Fitting a minibinder to a GNAT acetyltransferase, replacement by replacement

A tyrosine on one of the target's helices sits among side chains from two helices of the binder. The target is a GNAT family N-acetyltransferase from Actinomycetes, and the binder has 88 residues. All structures here come from models, and the effects on binding are computed from them, not measured.

Target: MTRFSSPRKLQKSDRREGFSSGAPELDDWFVRFAWENQAANNATTYVTYHGERVAGFYSVTMAAVAQDNAPERLAARRPTQIPCILLARLAVDTEFKGNGLGWSLLRDALRRAYQISESIGAAAVLVHCRDEGAKSFYLYHGDFLQSPVEELHLMVPMKALRRYAE

Starting binder: NEENEEKLEDIILDLEILLNKFSHIRKDVIEKGDKEKLEYVKIFAPKFIKAIEEFNEVAKYLPEEDLKEPRELITKIKKDIFELIQEM

Here is the predicted structure of the unmutated complex.
Amino acid sequence: MTRFSSPRKLQKSDRREGFSSGAPELDDWFVRFAWENQAANNATTYVTYHGERVAGFYSVTMAAVAQDNAPERLAARRPTQIPCILLARLAVDTEFKGNGLGWSLLRDALRRAYQISESIGAAAVLVHCRDEGAKSFYLYHGDFLQSPVEELHLMVPMKALRRYAE
Amino acid sequence: NEENEEKLEDIILDLEILLNKFSHIRKDVIEKGDKEKLEYVKIFAPKFIKAIEEFNEVAKYLPEEDLKEPRELITKIKKDIFELIQEM
């Protein structure tokens, strides 16, 4: 049975080279820019390990969504710019795919986003999917609504995430 | 009553999420031929049944005009599920 560590914040000492998710742009960002962005407080990255290797990661930051780009249920009675937490990136190393790690990272990200929203204003979690495969993953494994304007943009109201904080 | 109105808003949100899930399953199965996705009907149908049960409880305490939207959502979800069952 494959064991993965609980996600924790990226540290400067974490070895990221060799991470390969099948999405080179995600890999390049993780290896080259994740620490810089965390140190500058642009995004927070969480990593999970198998043994001595990073097996997967996700990153979160603050964002806003124009009211017109949000599902009507979420947009109603909200400001023109809806405050959101962006799940900007989520990746699993190809060596560890098929073990449910992607779902585990998503669950951790949603739980953490809900906890953050208890301290700051955030109406939803936002995902910008890179393709239809990523979109399918989020729709089946999360409680996301689709943007009426951007087919690959998904949102889940923070209210729907209360159960993840348990 | 205000407590039941809040519960209804939560139920409507749950129903909108479920409609999105079943509509996506329908697209994958019926339009794309991806019958492996039928397994998600088994995962989400119990959540839909629970949402209906919760709706029936709060509906007893709410005026009829407030019940139109959730009933329309339930009808749409039932239609998607019915079509999907034919593919199983």

The tyrosine is the target's Y140. The binder's first helix runs past it, over the target's loop from G142 to Q146, and along a positive patch made of the target's R73, K159 and R162. Each mutant is built from the best design so far, the incumbent, and compared with it. Replacements are always in the binder.

What does K37H do? K37, in the second helix, rests against the target's Y140. Prediction: expected binding is about the same, and the incumbent stays. Histidine keeps the contact and adds a hydrogen bond to Y140, with no clear benefit.

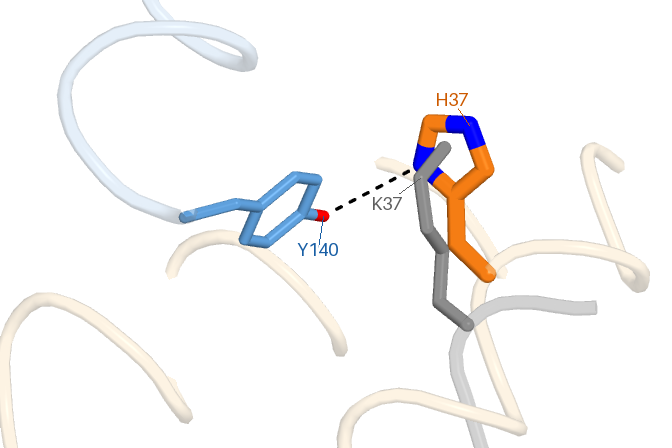
K37H beside the target's Y140, with the old side chain gray, the new one orange and the target blue. In every panel, a dashed line is a polar contact in that particular model; some don't hold up in repeat predictions, and the text doesn't count them.

What about E9D with I49E? E9, in the first helix, grazes the target's K159, while I49, in the second, has no regular target contact. Prediction: this mutant is expected to be a stronger binder and becomes the incumbent. D9 forms salt bridges with the target's R73 and K159, plus a backbone hydrogen bond to R73, although the binder's E69 loses its bridge to R73. The shorter acid probably fits the positive patch better. E49 makes no lasting contact, but its contribution is not separated out.

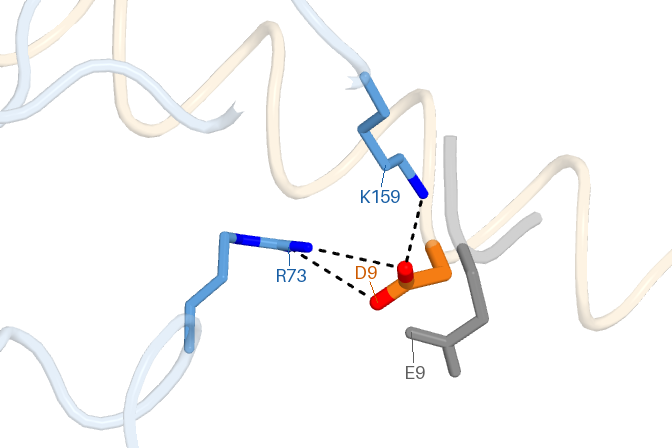
E9D with the target's R73 and K159.

How do D9W, L13Y and F44W fare? D9 holds those salt bridges, L13 nestles among the target's R73, P157, K159 and A160, and F44, in the second helix, leans on Y140. Prediction: a weaker binder is expected, so the incumbent stands. W9 lies against the positive patch, Y13 hydrogen bonds to the target's D143 backbone, and W44 only brushes Y140. The binder's D10 also loses its bridge to K159. The added bulk may not repay the lost charge pairs.

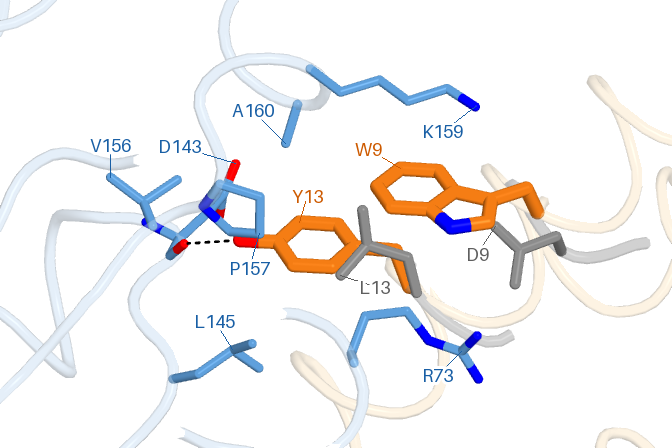
L13Y and D9W near the target's R73, D143, L145, P157, K159 and A160.

What follows from D9H, I17L and Y40L? D9 pairs with the positive patch, I17 in the first helix touches the target's D143, and Y40 in the second lies against Y140. Prediction: the mutant is expected to be a much weaker binder and is dropped. The model cannot place it reliably. Losing both an acid and an aromatic contact could explain this.

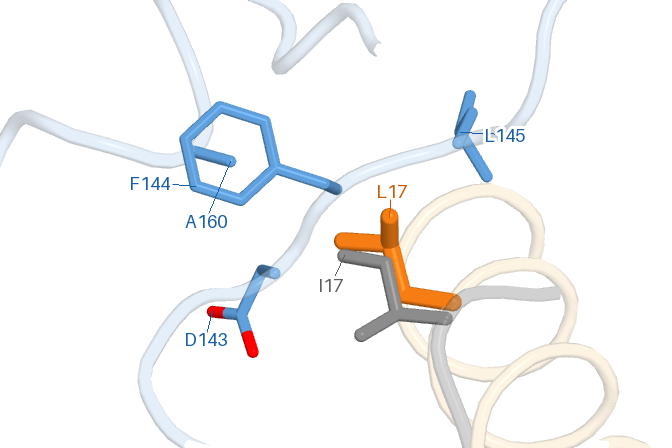
I17L near the target's D143, F144, L145 and A160.

And K37L with F44V? Both original side chains press on the target's Y140. Prediction: we expect a far weaker binder and keep the incumbent. No dependable bound arrangement emerges, perhaps because the shorter side chains cover the tyrosine poorly.

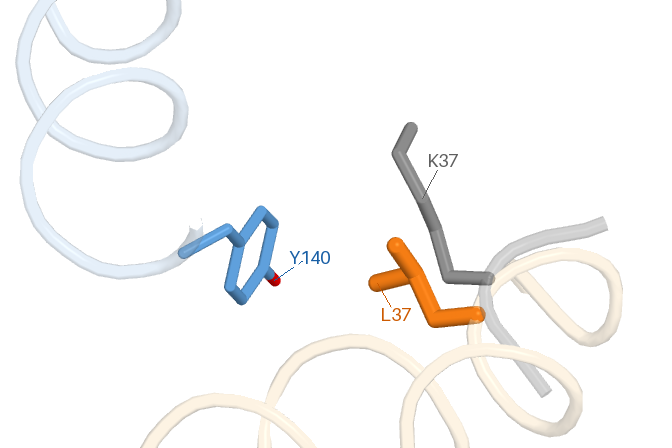
K37L beside the target's Y140.

What happens with L13F and Y40G? L13 sits between the target's R73 and A160, and Y40 flanks Y140. Prediction: this pair is set aside, as it is expected to bind much more weakly. Its placement is uncertain. Glycine removes a ring and tends to loosen helices, while phenylalanine may crowd its spot.

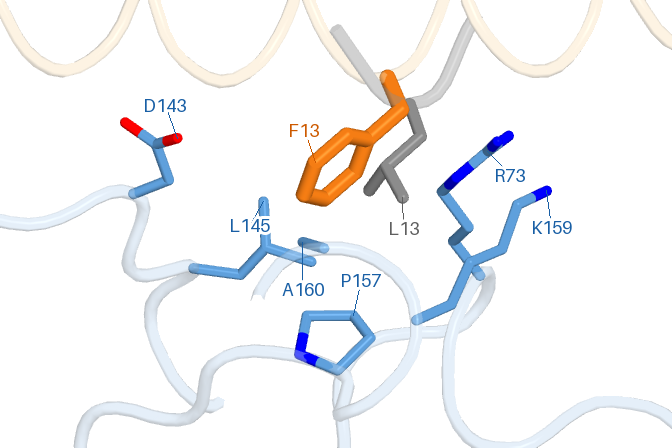
L13F among the target's R73, D143, L145, P157, K159 and A160.

How about I17R with K21Y? I17 touches the target's D143. K21, one helical turn along, forms a salt bridge with D143 and hydrogen bonds to the backbone of the target's L139 and G142. Prediction: a much weaker binder is expected, and neither replacement is kept. There is no trustworthy complex to inspect, but tyrosine cannot supply lysine's charge.

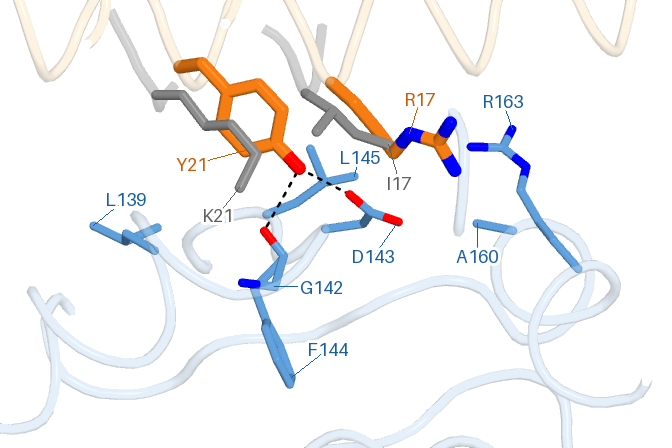
K21Y and I17R near the target's L139, G142, D143, F144, L145 and R163.

What does N20T bring? N20, in the first helix, hydrogen bonds to the backbone of the target's F144. Prediction: the mutant is expected to be a stronger binder and takes over as incumbent. T20 only skims the target's L139, F144, L145 and Q146, and the binder's K32 gains a salt bridge with the target's E132. A compact, less polar side chain may suit this partly greasy surface, though the contacts do not fully explain the gain.

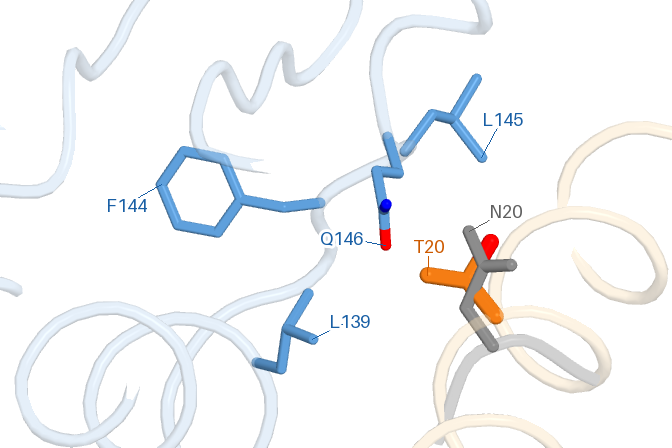
N20T with the target's L139, F144, L145 and Q146.

Where do L13D, I17Y and Y40L lead? The original residues touch the target around A160, D143 and Y140, respectively. Prediction: the expected result is a far weaker binder, and the incumbent remains. The model finds no convincing fit. A charge in place of leucine's nonpolar contacts is one plausible cause.

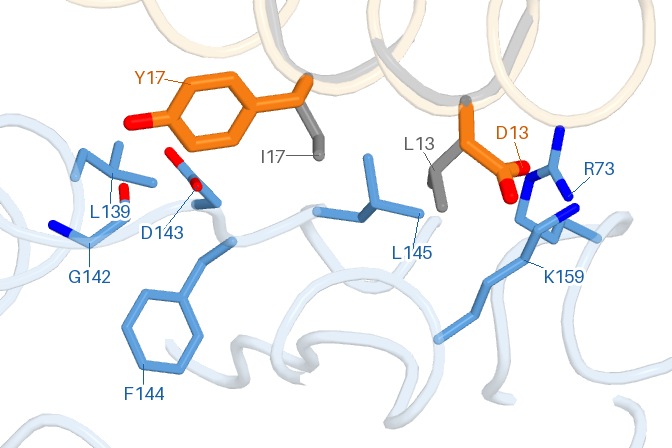
L13D and I17Y, overlaid on the earlier design's pose, near the target's R73, D143, L145 and K159.

What of L13M, K21R and F44Y, all chemically conservative? L13 lies by the target's P157 and A160, K21 grips the loop at D143, and F44 meets Y140. Prediction: this is expected to be a much weaker binder, and it goes no further. M13 and R21 retain their predecessors' contacts, while Y44 swaps packing for a hydrogen bond to the backbone of Y140. That swap may be costly, but the contacts hardly explain so large a drop.

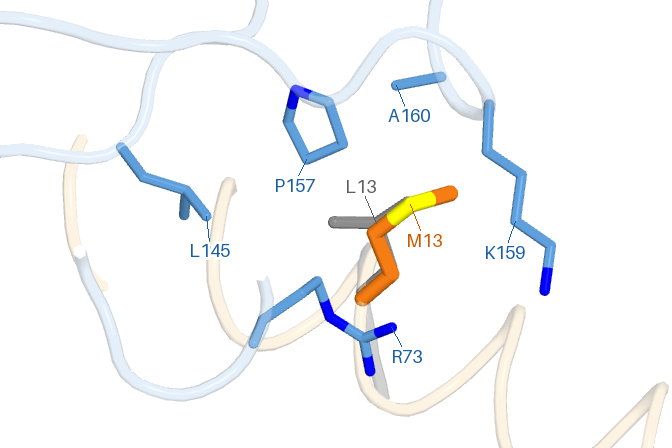
L13M with the target's R73, L145, P157, K159 and A160.

What does D10N change? D10, in the first helix, has a salt bridge with the target's K159. Prediction: expected binding hardly moves, so D10 stays. N10 hydrogen bonds to the same lysine, suggesting that a neutral polar partner suffices here.

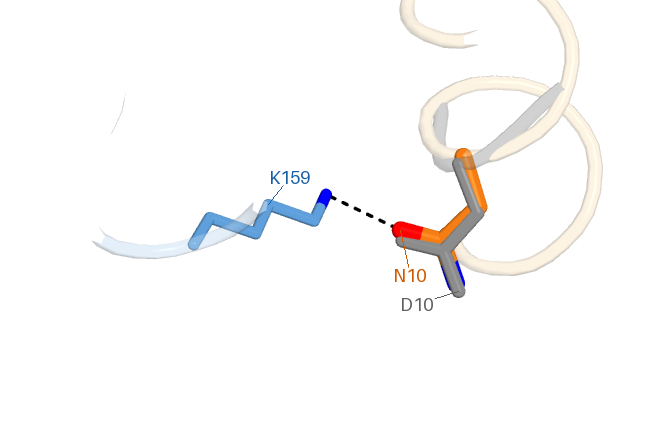
D10N beside the target's K159.

What if D10N comes with K21I and D28P? D10 pairs with the target's K159, K21 holds the loop, and D28, late in the first helix, hydrogen bonds to Y140. Prediction: a far weaker binder is expected, leaving the incumbent in place. The binding mode is unresolved. Since D10N is tolerated alone, suspicion falls on the lost lysine and the helix-breaking proline.

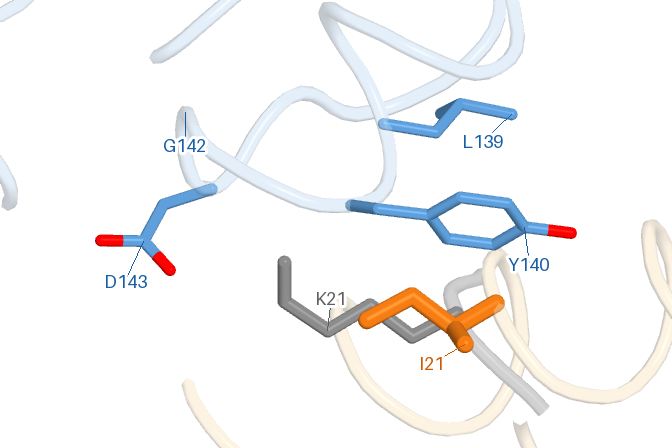
K21I near the target's L139, Y140, G142 and D143.

What does K21Y do alone? K21 links the target's D143 side chain with the backbone of L139 and G142. Prediction: the mutant is expected to be a much weaker binder and is discarded. It cannot be docked with any assurance. With only one replacement, the loss traces to position 21, probably because tyrosine cannot mimic a charged amine that donates several hydrogen bonds.

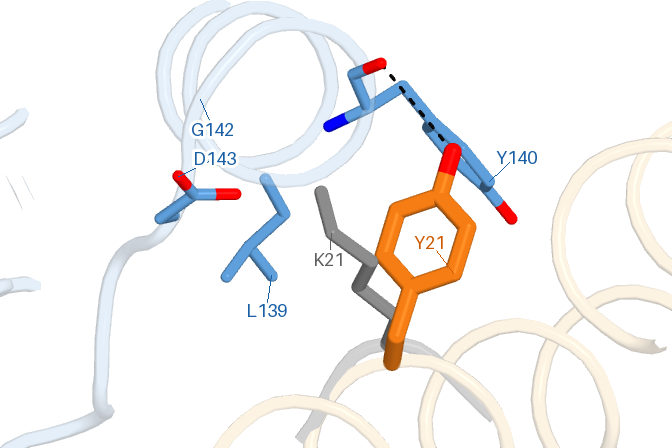
K21Y near the target's L139, Y140, G142 and D143.

How do D28Q, K37H and E69K combine? D28 and K37 both contact the target's Y140, while E69, in the third helix, has no persistent partner on the target. Prediction: the trio is expected to make a much stronger binder and becomes the incumbent. Q28 hydrogen bonds to the target's E132, H37 packs and hydrogen bonds with Y140, and K69 has no regular contact. The binder's K27 replaces K32 in pairing with E132, and T20 settles against the target's L139. Removing an acid near E132 may help. K37H alone made little difference earlier, and no single replacement can be credited.

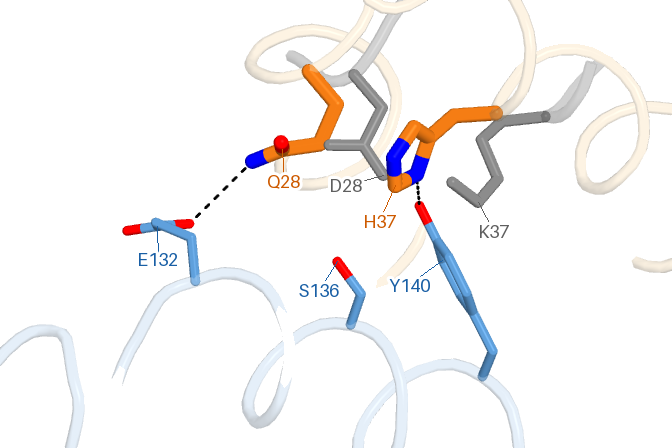
D28Q and K37H with the target's E132, S136 and Y140.

What comes of E6T, E16P and Y40H? In the first helix, E6 grazes the target's R162 and E16 forms a salt bridge with R73, while Y40 in the second borders Y140. Prediction: we expect a much weaker binder and retain the incumbent. T6 drifts out of contact, P16 touches the target's L145, and H40 still meets Y140. The binder's D9 and D10 both lose their bridges to K159, suggesting that proline distorts the helix.

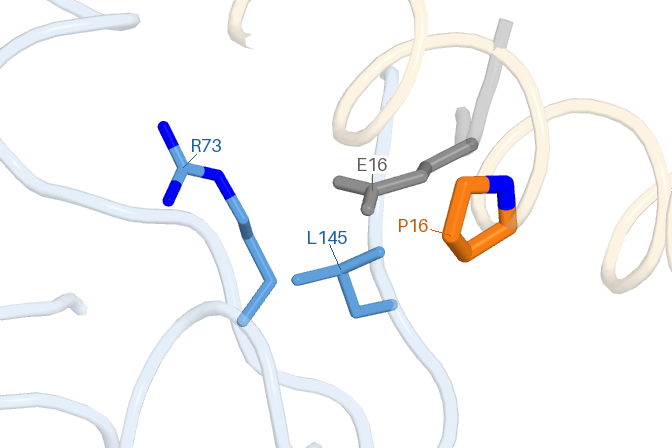
E16P with the target's R73 and L145.

And H37W with K69I? H37 packs and hydrogen bonds with the target's Y140, and K69 has no stable target contact. Prediction: expected to be a far weaker binder, this mutant is not kept. W37 lies against the target's S136 instead, and I69 still lacks a partner. The binder's I43 reaches Y140, but H24 and I25 lose their hold on it. The larger ring probably disrupts the cluster around the tyrosine.

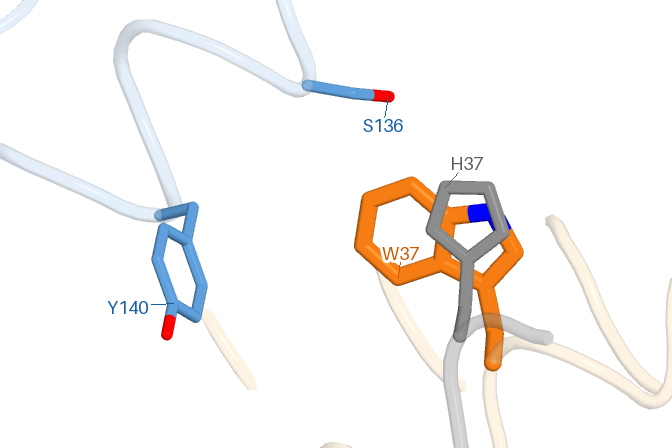
H37W with the target's S136 and Y140.

The best design overall carries E9D, N20T, D28Q, K37H, I49E and E69K. It is expected to be a much stronger binder than the starting design, and its interface is modelled with confidence.

Final binder: NEENEEKLDDIILDLEILLTKFSHIRKQVIEKGDKEHLEYVKIFAPKFEKAIEEFNEVAKYLPEEDLKKPRELITKIKKDIFELIQEM

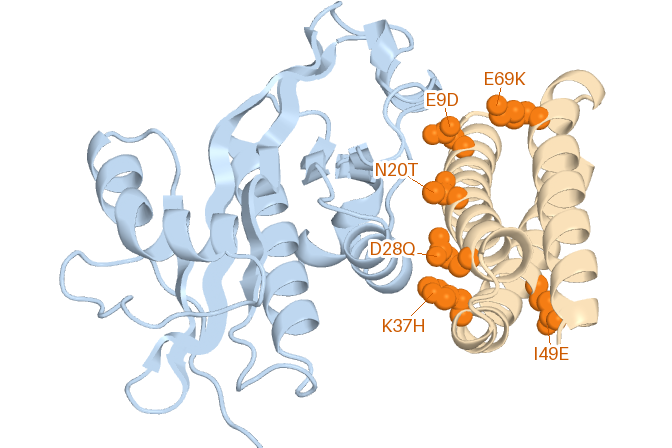
The final complex, with the target pale blue, the binder pale orange and the side chains that differ from the start as orange spheres.

The predictions favor a binder that surrounds the target's Y140 with H24, I25, H37, Y40 and F44, and anchors the neighboring loop with K21. At the target's R73 and K159, they favor the acids D9 and E16 around a nonpolar L13, with either aspartate or asparagine at position 10. In the middle, the binder's I17 meets the target's D143, and a compact T20 suits L139 and L145. The binder's Q28 and K27 supply a neutral donor and a positive charge for the target's E132.

The clearest thing to avoid is tyrosine at position 21. Proline in the first helix, tryptophan at 37 and the loss of the rings at 40 or 44 also go with weaker predicted binding, though each appears only alongside other replacements.